Biochemist: A phenylalanine on a helix of the target, the RNA polymerase sigma factor SigZ from Flavobacteriaceae, lies amid the hydrophobic side chains of a 78-residue minibinder.

The target sequence is: MELKTHTIWNEYNTEIFFFILKRVKNKDSANEIVQNSFVKIHINLKSLKQVSKVKSWVFQIVRNEIVNFYNQNETISKNYSLENNPILPQVKNDNLCCFDRFINELPEKYKVVIEKIYFESKKSLEVAQELDISLANVKARVRRAKDILKQKLTICCKFYFDKNGKLIGGESNCSVCN

The starting binder, our first template, is: MSEEEYRELEEAVRSGDPEAALSIAFRQLARIGNEDIFFKFMFKLVLLMRESGEESEREALRAILRIAREAFRRAARQ

Predicted starting complex, target first:
Amino acid sequence: MELKTHTIWNEYNTEIFFFILKRVKNKDSANEIVQNSFVKIHINLKSLKQVSKVKSWVFQIVRNEIVNFYNQNETISKNYSLENNPILPQVKNDNLCCFDRFINELPEKYKVVIEKIYFESKKSLEVAQELDISLANVKARVRRAKDILKQKLTICCKFYFDKNGKLIGGESNCSVCN
Amino acid sequence: MSEEEYRELEEAVRSGDPEAALSIAFRQLARIGNEDIFFKFMFKLVLLMRESGEESEREALRAILRIAREAFRRAARQ
């Protein structure tokens, strides 16, 4: 018994649509991607070697069509994402480079405790012993470093901390920070 | 962070779209209102960003997902 395209549609169409809609956030675009995906499902159905793998195979096609959508047209134009790095990630994107710069700009005594605790994975007591300062002093320096970083985030990236410590606002791209 | 936003982040990470994943994670962790979780996330990302190579990038994406799952669980508890 051959697996048919309409069987796949009946089983998966709703799950596929929801999956796509979450990524493109536009019903008309999601419908277009669904249609393009099912064209490719139909064309390539005979190449599916194991019927038990049909779900993963279908969703691979769907993911590829979402990528094609981002690379080609309306969502990409609206989001300006084509001008960014669309294929393989460099973790060094603009959203993070401001924060790394702020860490490098910390006064040395604060920068040292941040680096030892968070980048070298040392416990505060270990850091206190290494720097020959009290544990309380290490904790105070960490707190002060966070306060300085919070100020820089507020000024540069328009992030604000409310009275409950909740971080509000911010832009997805910190290009304003240089 | 809502369940929908967490799923969006998870899918961006799994699809290999790290710019989308970073943008979503940054905005959503900023809204959680837990300063300590936010700073742990940002320091971890800086560490992974300073490392080079594709393995470091994949580890950064997994770290983003792990931190977002934690933040989501705390937000869901009210």

Structural biologist: That is target Phe99, which faces binder helix 3. All the structures and binding outcomes here come from prediction, and none is measured.

Biochemist: What does Pro18Val/Glu19Asp do in the binder?

Structural biologist: In helix 2, Pro18 has no lasting target contact and Glu19 only grazes target Asn93. The step is predicted to be neutral, so the template stays. The binder sits differently, but neither new residue engages the target.

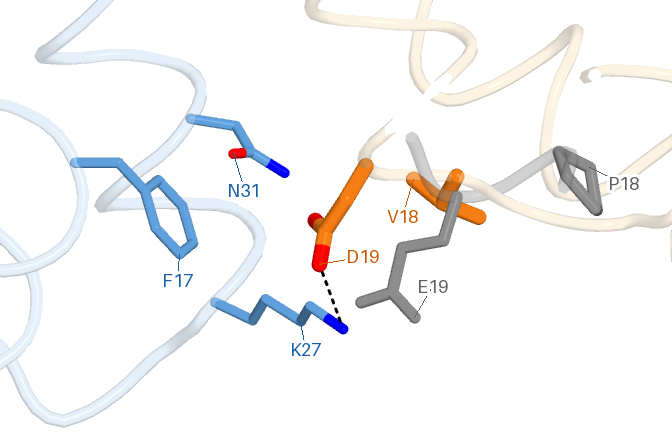
Pro18Val/Glu19Asp, with old side chains gray, new ones orange, and target Phe17, Lys27 and Asn31 blue. These views use one predicted model apiece and draw its polar contacts as dashes; the text counts only contacts that most of the models share.

Biochemist: And Glu55Leu/Ala60Glu?

Structural biologist: Glu55, in a loop, and Ala60, in helix 4, both lack a steady target partner. Predicted affinity is higher, and this becomes the template. The new residues also lack partners, but the binder shifts and its Glu54 meets target Lys55, so the benefit may be indirect.

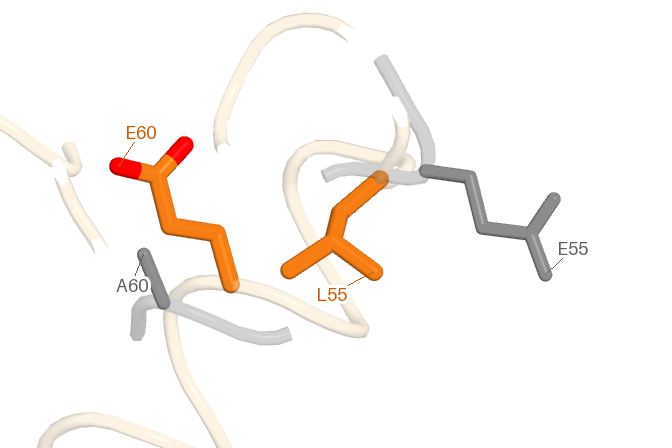
Glu55Leu/Ala60Glu, with no target residue near enough to draw.

Biochemist: What about Phe43Asn/Arg50Lys?

Structural biologist: In helix 3, Phe43 nestles among target Phe99, Ile103, Ile114, Tyr118, Phe119 and Leu149. Arg50 forms a salt bridge with target Asp100, hydrogen-bonds to Asn104, leans on Phe119 and has a backbone hydrogen bond to Arg63. The modelled interaction gets far weaker, with no reliable placement of the binder. A small polar asparagine probably cannot fill that greasy pocket, though the two substitutions are not separated.

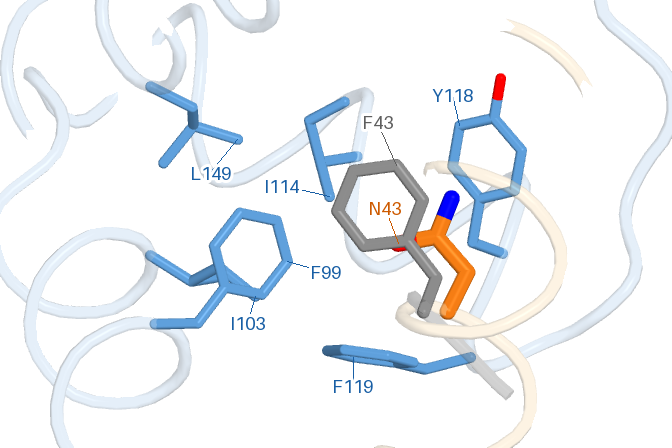
Phe43Asn with target Phe99, Ile103, Ile114, Tyr118, Phe119 and Leu149.

Biochemist: How does Phe26Met/Phe39Gln fare?

Structural biologist: Phe26, in helix 2, touches target Asn95 and Phe159, while Phe39, in helix 3, lies against target Phe99, Lys146, Leu149 and Lys150. The pair is predicted to be strongly deleterious, and the binding mode becomes uncertain. Glutamine may be a poor match for the ring, leucine and lysine stems there, but the methionine could contribute too.

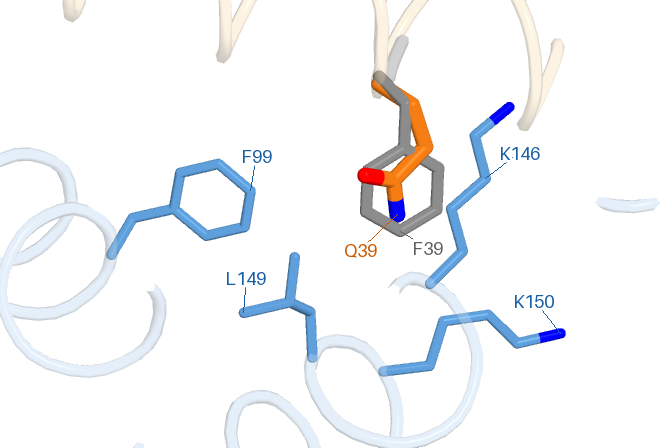
Phe39Gln with target Phe99, Lys146, Leu149 and Lys150.

Biochemist: And Gly33Asp/Arg50Lys?

Structural biologist: Loop residue Gly33 brushes target Asn164, Gly165 and Lys166, and Arg50 has its network around target Asp100. Predicted affinity is lower. Asp33 finds no partner, and Lys50 keeps target Asp100 and Phe119 but loses both hydrogen bonds. Binder Glu54 also leaves target Lys55, while binder Phe26 gains target Leu96. Lysine probably cannot match arginine's spread of donors, or the loop may need glycine's flexibility.

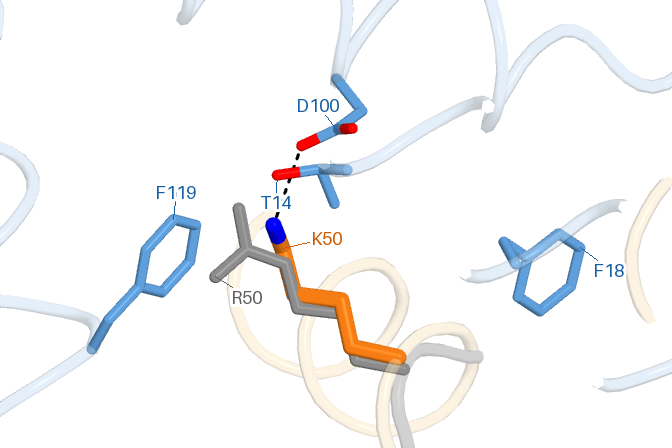
Arg50Lys with target Thr14, Phe18, Asp100 and Phe119.

Biochemist: What comes of Ala20Glu/Met49Leu?

Structural biologist: Ala20, in helix 2, is off the interface. Met49, in helix 3, rests on target Leu96 and Asp100, with a backbone hydrogen bond to Arg63. Predicted affinity is about the same, and the template stays. Glu20 makes no steady contact and Leu49 keeps only target Leu96, which may be enough here.

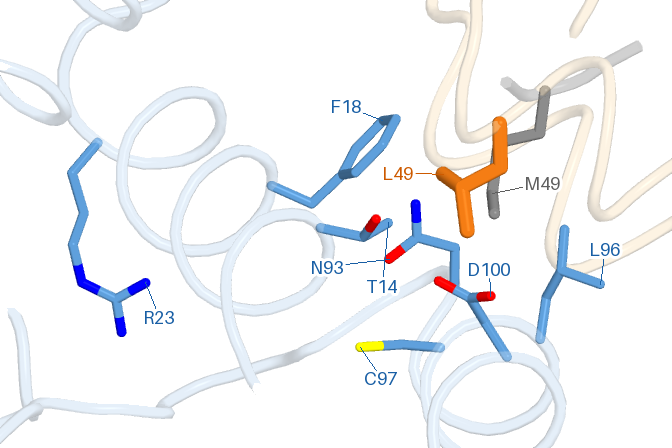
Met49Leu with target Leu96, Cys97 and Asp100.

Biochemist: And Leu45Tyr/Val46Phe?

Structural biologist: In helix 3, Leu45 touches target Leu96, and Val46 fits between target Phe99, Asp100, Ile103 and Phe119. The step is computed to be highly unfavorable. No trustworthy complex emerges, plausibly because one or both rings are too bulky for this closely packed face.

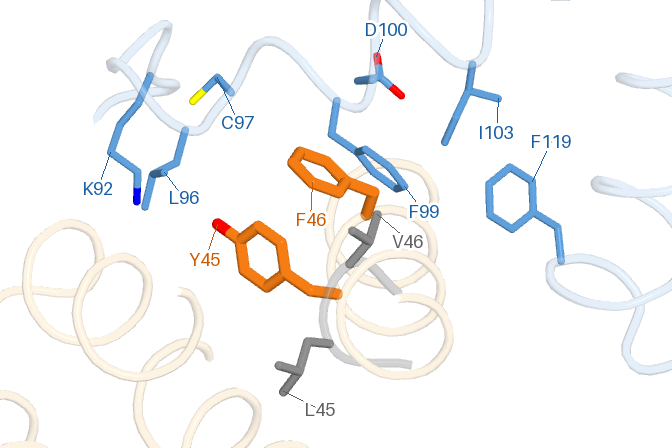
Leu45Tyr/Val46Phe with target Leu96, Phe99, Asp100, Ile103 and Phe119.

Biochemist: What does Gly53Pro/Glu54Gly do?

Structural biologist: At the end of helix 3, Gly53 skims target Glu15, Lys55, Phe59 and Arg63. Glu54 touches target Lys55 and Ser56, hydrogen-bonding to the serine's backbone. The pair is predicted to be neutral and is not kept. Pro53 gains target Phe59 and a backbone hydrogen bond to Lys55, while Gly54 loses the glutamate's contacts, so gains and losses may cancel.

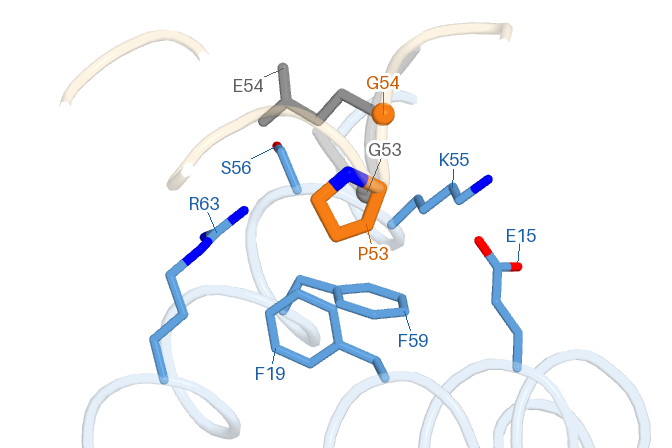
Gly53Pro/Glu54Gly with target Lys55, Ser56, Phe59 and Arg63.

Biochemist: How about Glu35Lys/Phe43Trp?

Structural biologist: Glu35, early in helix 3, forms a salt bridge with target Lys150, and Phe43 occupies its hydrophobic pocket. This is predicted to diminish binding greatly, leaving no dependable pose. Lys35 would put like charges together and tryptophan may overfill the pocket; either could be responsible.

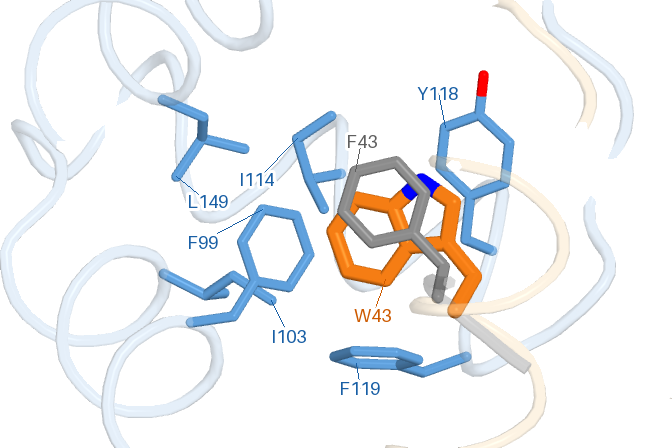
Phe43Trp with target Phe99, Ile103, Ile114, Tyr118, Phe119 and Leu149.

Biochemist: And Phe26Thr/Met49Asn?

Structural biologist: Phe26 lies against target Asn95 and Phe159, and Met49 against target Leu96 and Asp100. The modelled interaction is about as strong, so the template stands. Thr26 only grazes target Asn95 and Leu96, and Asn49 keeps Leu96. Binder Phe38 and Glu54 lose target Phe161 and Lys55, respectively. Both substituted positions seem tolerant, which points to Phe39Gln as the likelier cause of the loss with Phe26Met/Phe39Gln.

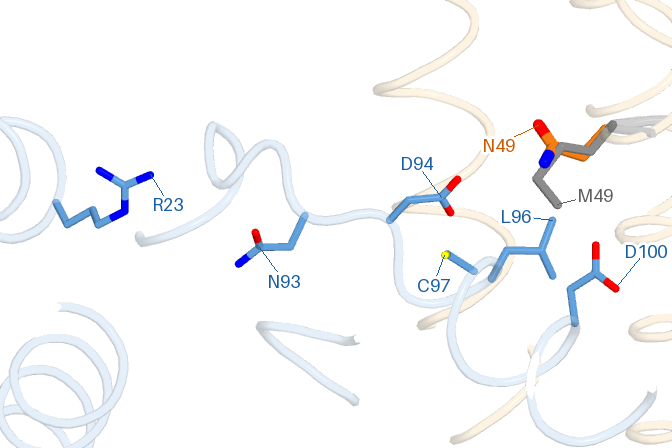
Met49Asn with target Leu96, Cys97 and Asp100.

Biochemist: What happens with Phe26Trp/Gly53Glu?

Structural biologist: Phe26 has those same partners, and Gly53 lightly touches the patch around target Phe59. The modelled interaction gets weaker. Trp26 reaches target Leu153 and Phe159, but Glu53 holds nothing, and the binder shifts, its Ala30 leaving target Leu167 and its Glu54 leaving target Lys55. Extra bulk at either site may push it out of place.

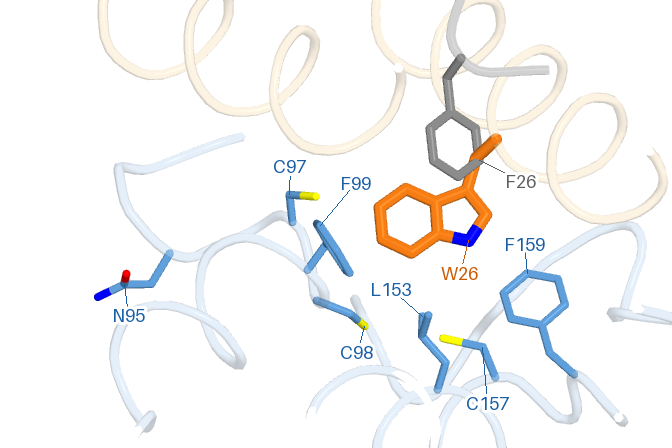
Phe26Trp with target Asn95, Phe99, Leu153 and Phe159.

Biochemist: And Pro18Val/Leu47Lys?

Structural biologist: Pro18 has no steady partner, and Leu47, in helix 3, rests on target Phe119. The step is predicted to boost binding, and both substitutions enter the template. Val18 stays off the interface, and Lys47 still lies on target Phe119. Binder Arg50 trades its hydrogen bond to target Asn104 for a salt bridge with Glu115. Since Pro18Val was earlier part of a neutral pair, lysine is the likelier contributor, perhaps because its stem preserves packing while its tip tolerates water.

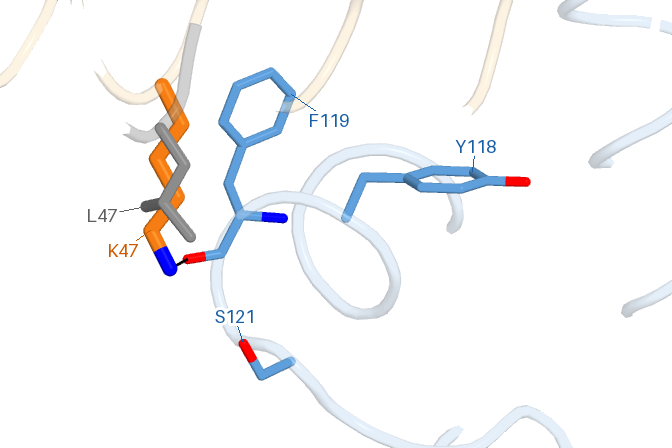
Leu47Lys with target Tyr118, Phe119 and Ser121.

Biochemist: What about Arg27Leu/Glu57Leu?

Structural biologist: Neither Arg27, in helix 2, nor Glu57, in helix 4, consistently touches the target. The pair is computed to be unfavorable. The binder shifts, but neither leucine engages, so the contacts do not explain the loss.

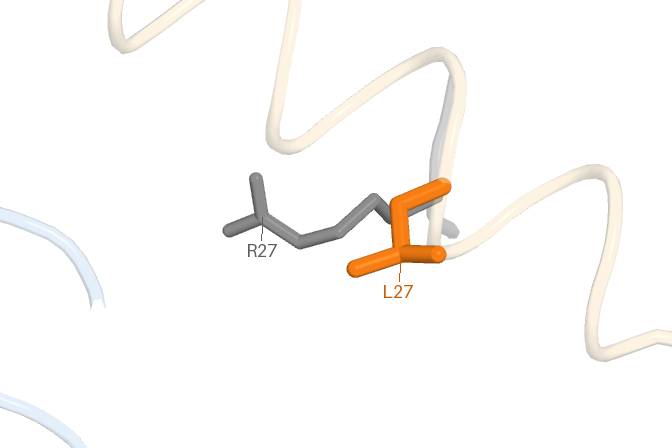
Arg27Leu, with no target residue near enough to draw.

Biochemist: And Glu19Asp/Arg27Leu?

Structural biologist: In this template Glu19 hydrogen-bonds to target Asn93, and Arg27 has no target partner. Predicted affinity is lower. Asp19 forms a salt bridge with target Lys92 and Leu27 meets target Phe159 and Leu167, but the binder moves and its Phe38 loses Leu167. Both steps containing Arg27Leu fare worse, which casts suspicion on it without isolating it.

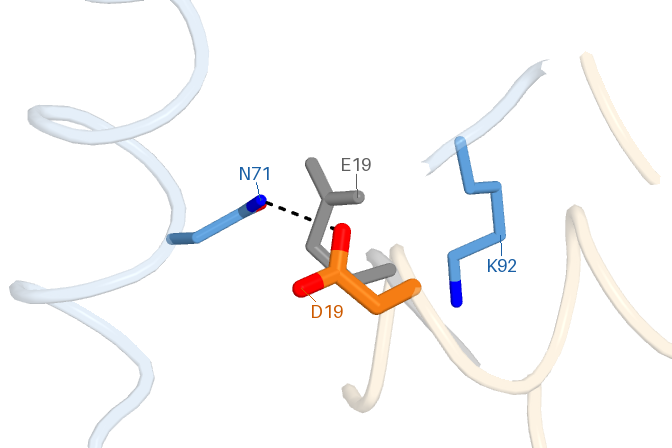
Glu19Asp with target Asn71 and Lys92.

Biochemist: How does Met42Ala/Gly53Ala fare?

Structural biologist: Met42, in helix 3, presses on target Phe99, while Gly53 now has no lasting contact. The step is predicted to be beneficial and is carried forward. Ala42 still touches target Phe99, binder Phe26 now reaches that ring too, and Ala53 meets target Phe59. Trimming the methionine may allow closer packing, and alanine suits a helix better than glycine, but the credit cannot be divided.

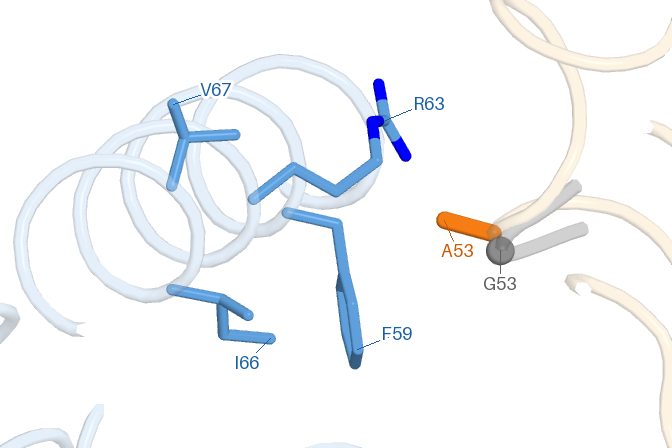
Gly53Ala with target Phe59, Arg63, Ile66 and Val67.

Biochemist: Which design is best overall?

Structural biologist: The one carrying Pro18Val, Met42Ala, Leu47Lys, Gly53Ala, Glu55Leu and Ala60Glu. Its predicted affinity is far higher than the starting binder's, and its interface is modelled with confidence.

Its sequence is: MSEEEYRELEEAVRSGDVEAALSIAFRQLARIGNEDIFFKFAFKLVKLMRESAELSEREELRAILRIAREAFRRAARQ

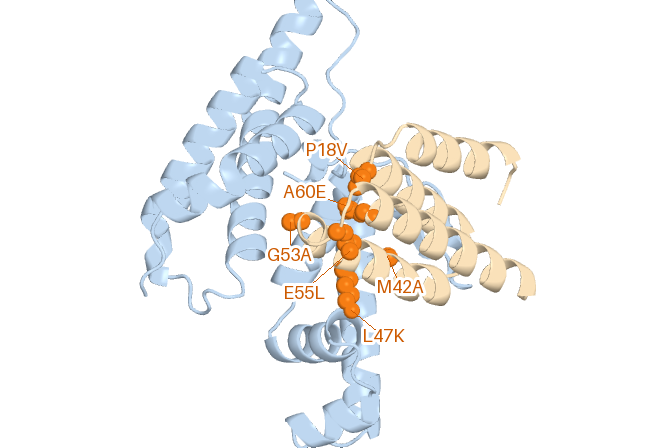
The final complex, with the target pale blue, the binder pale orange and the substituted side chains as orange spheres.

Biochemist: So what does this target want from a binder?

Structural biologist: The predictions favor a hydrophobic helix 3 face over target Phe99. On the binder, that means phenylalanines at 39 and 43, modest aliphatic residues at 45 and 46, and alanines at 42 and 53, which were favored as a pair. Binder Ala30 and Phe38 cover the patch around target Phe159.

Around that core, they favor binder Glu35 opposite target Lys150, binder Arg50 bridging target Asp100 and Glu115, and binder Lys47 lying on target Phe119 and hydrogen-bonding to Ser121. Binder Glu19 and Glu57 end up paired with target Arg23 and Lys22, and binder positions 26 and 49 accept smaller polar residues.

With the caution that every substitution came paired, the predictions most disfavor polar residues at 39 or 43, tryptophan at 43, aromatics at 45 and 46, and charge reversal at 35. Lesser losses accompany Phe26Trp/Gly53Glu, Gly33Asp/Arg50Lys and leucine at 27.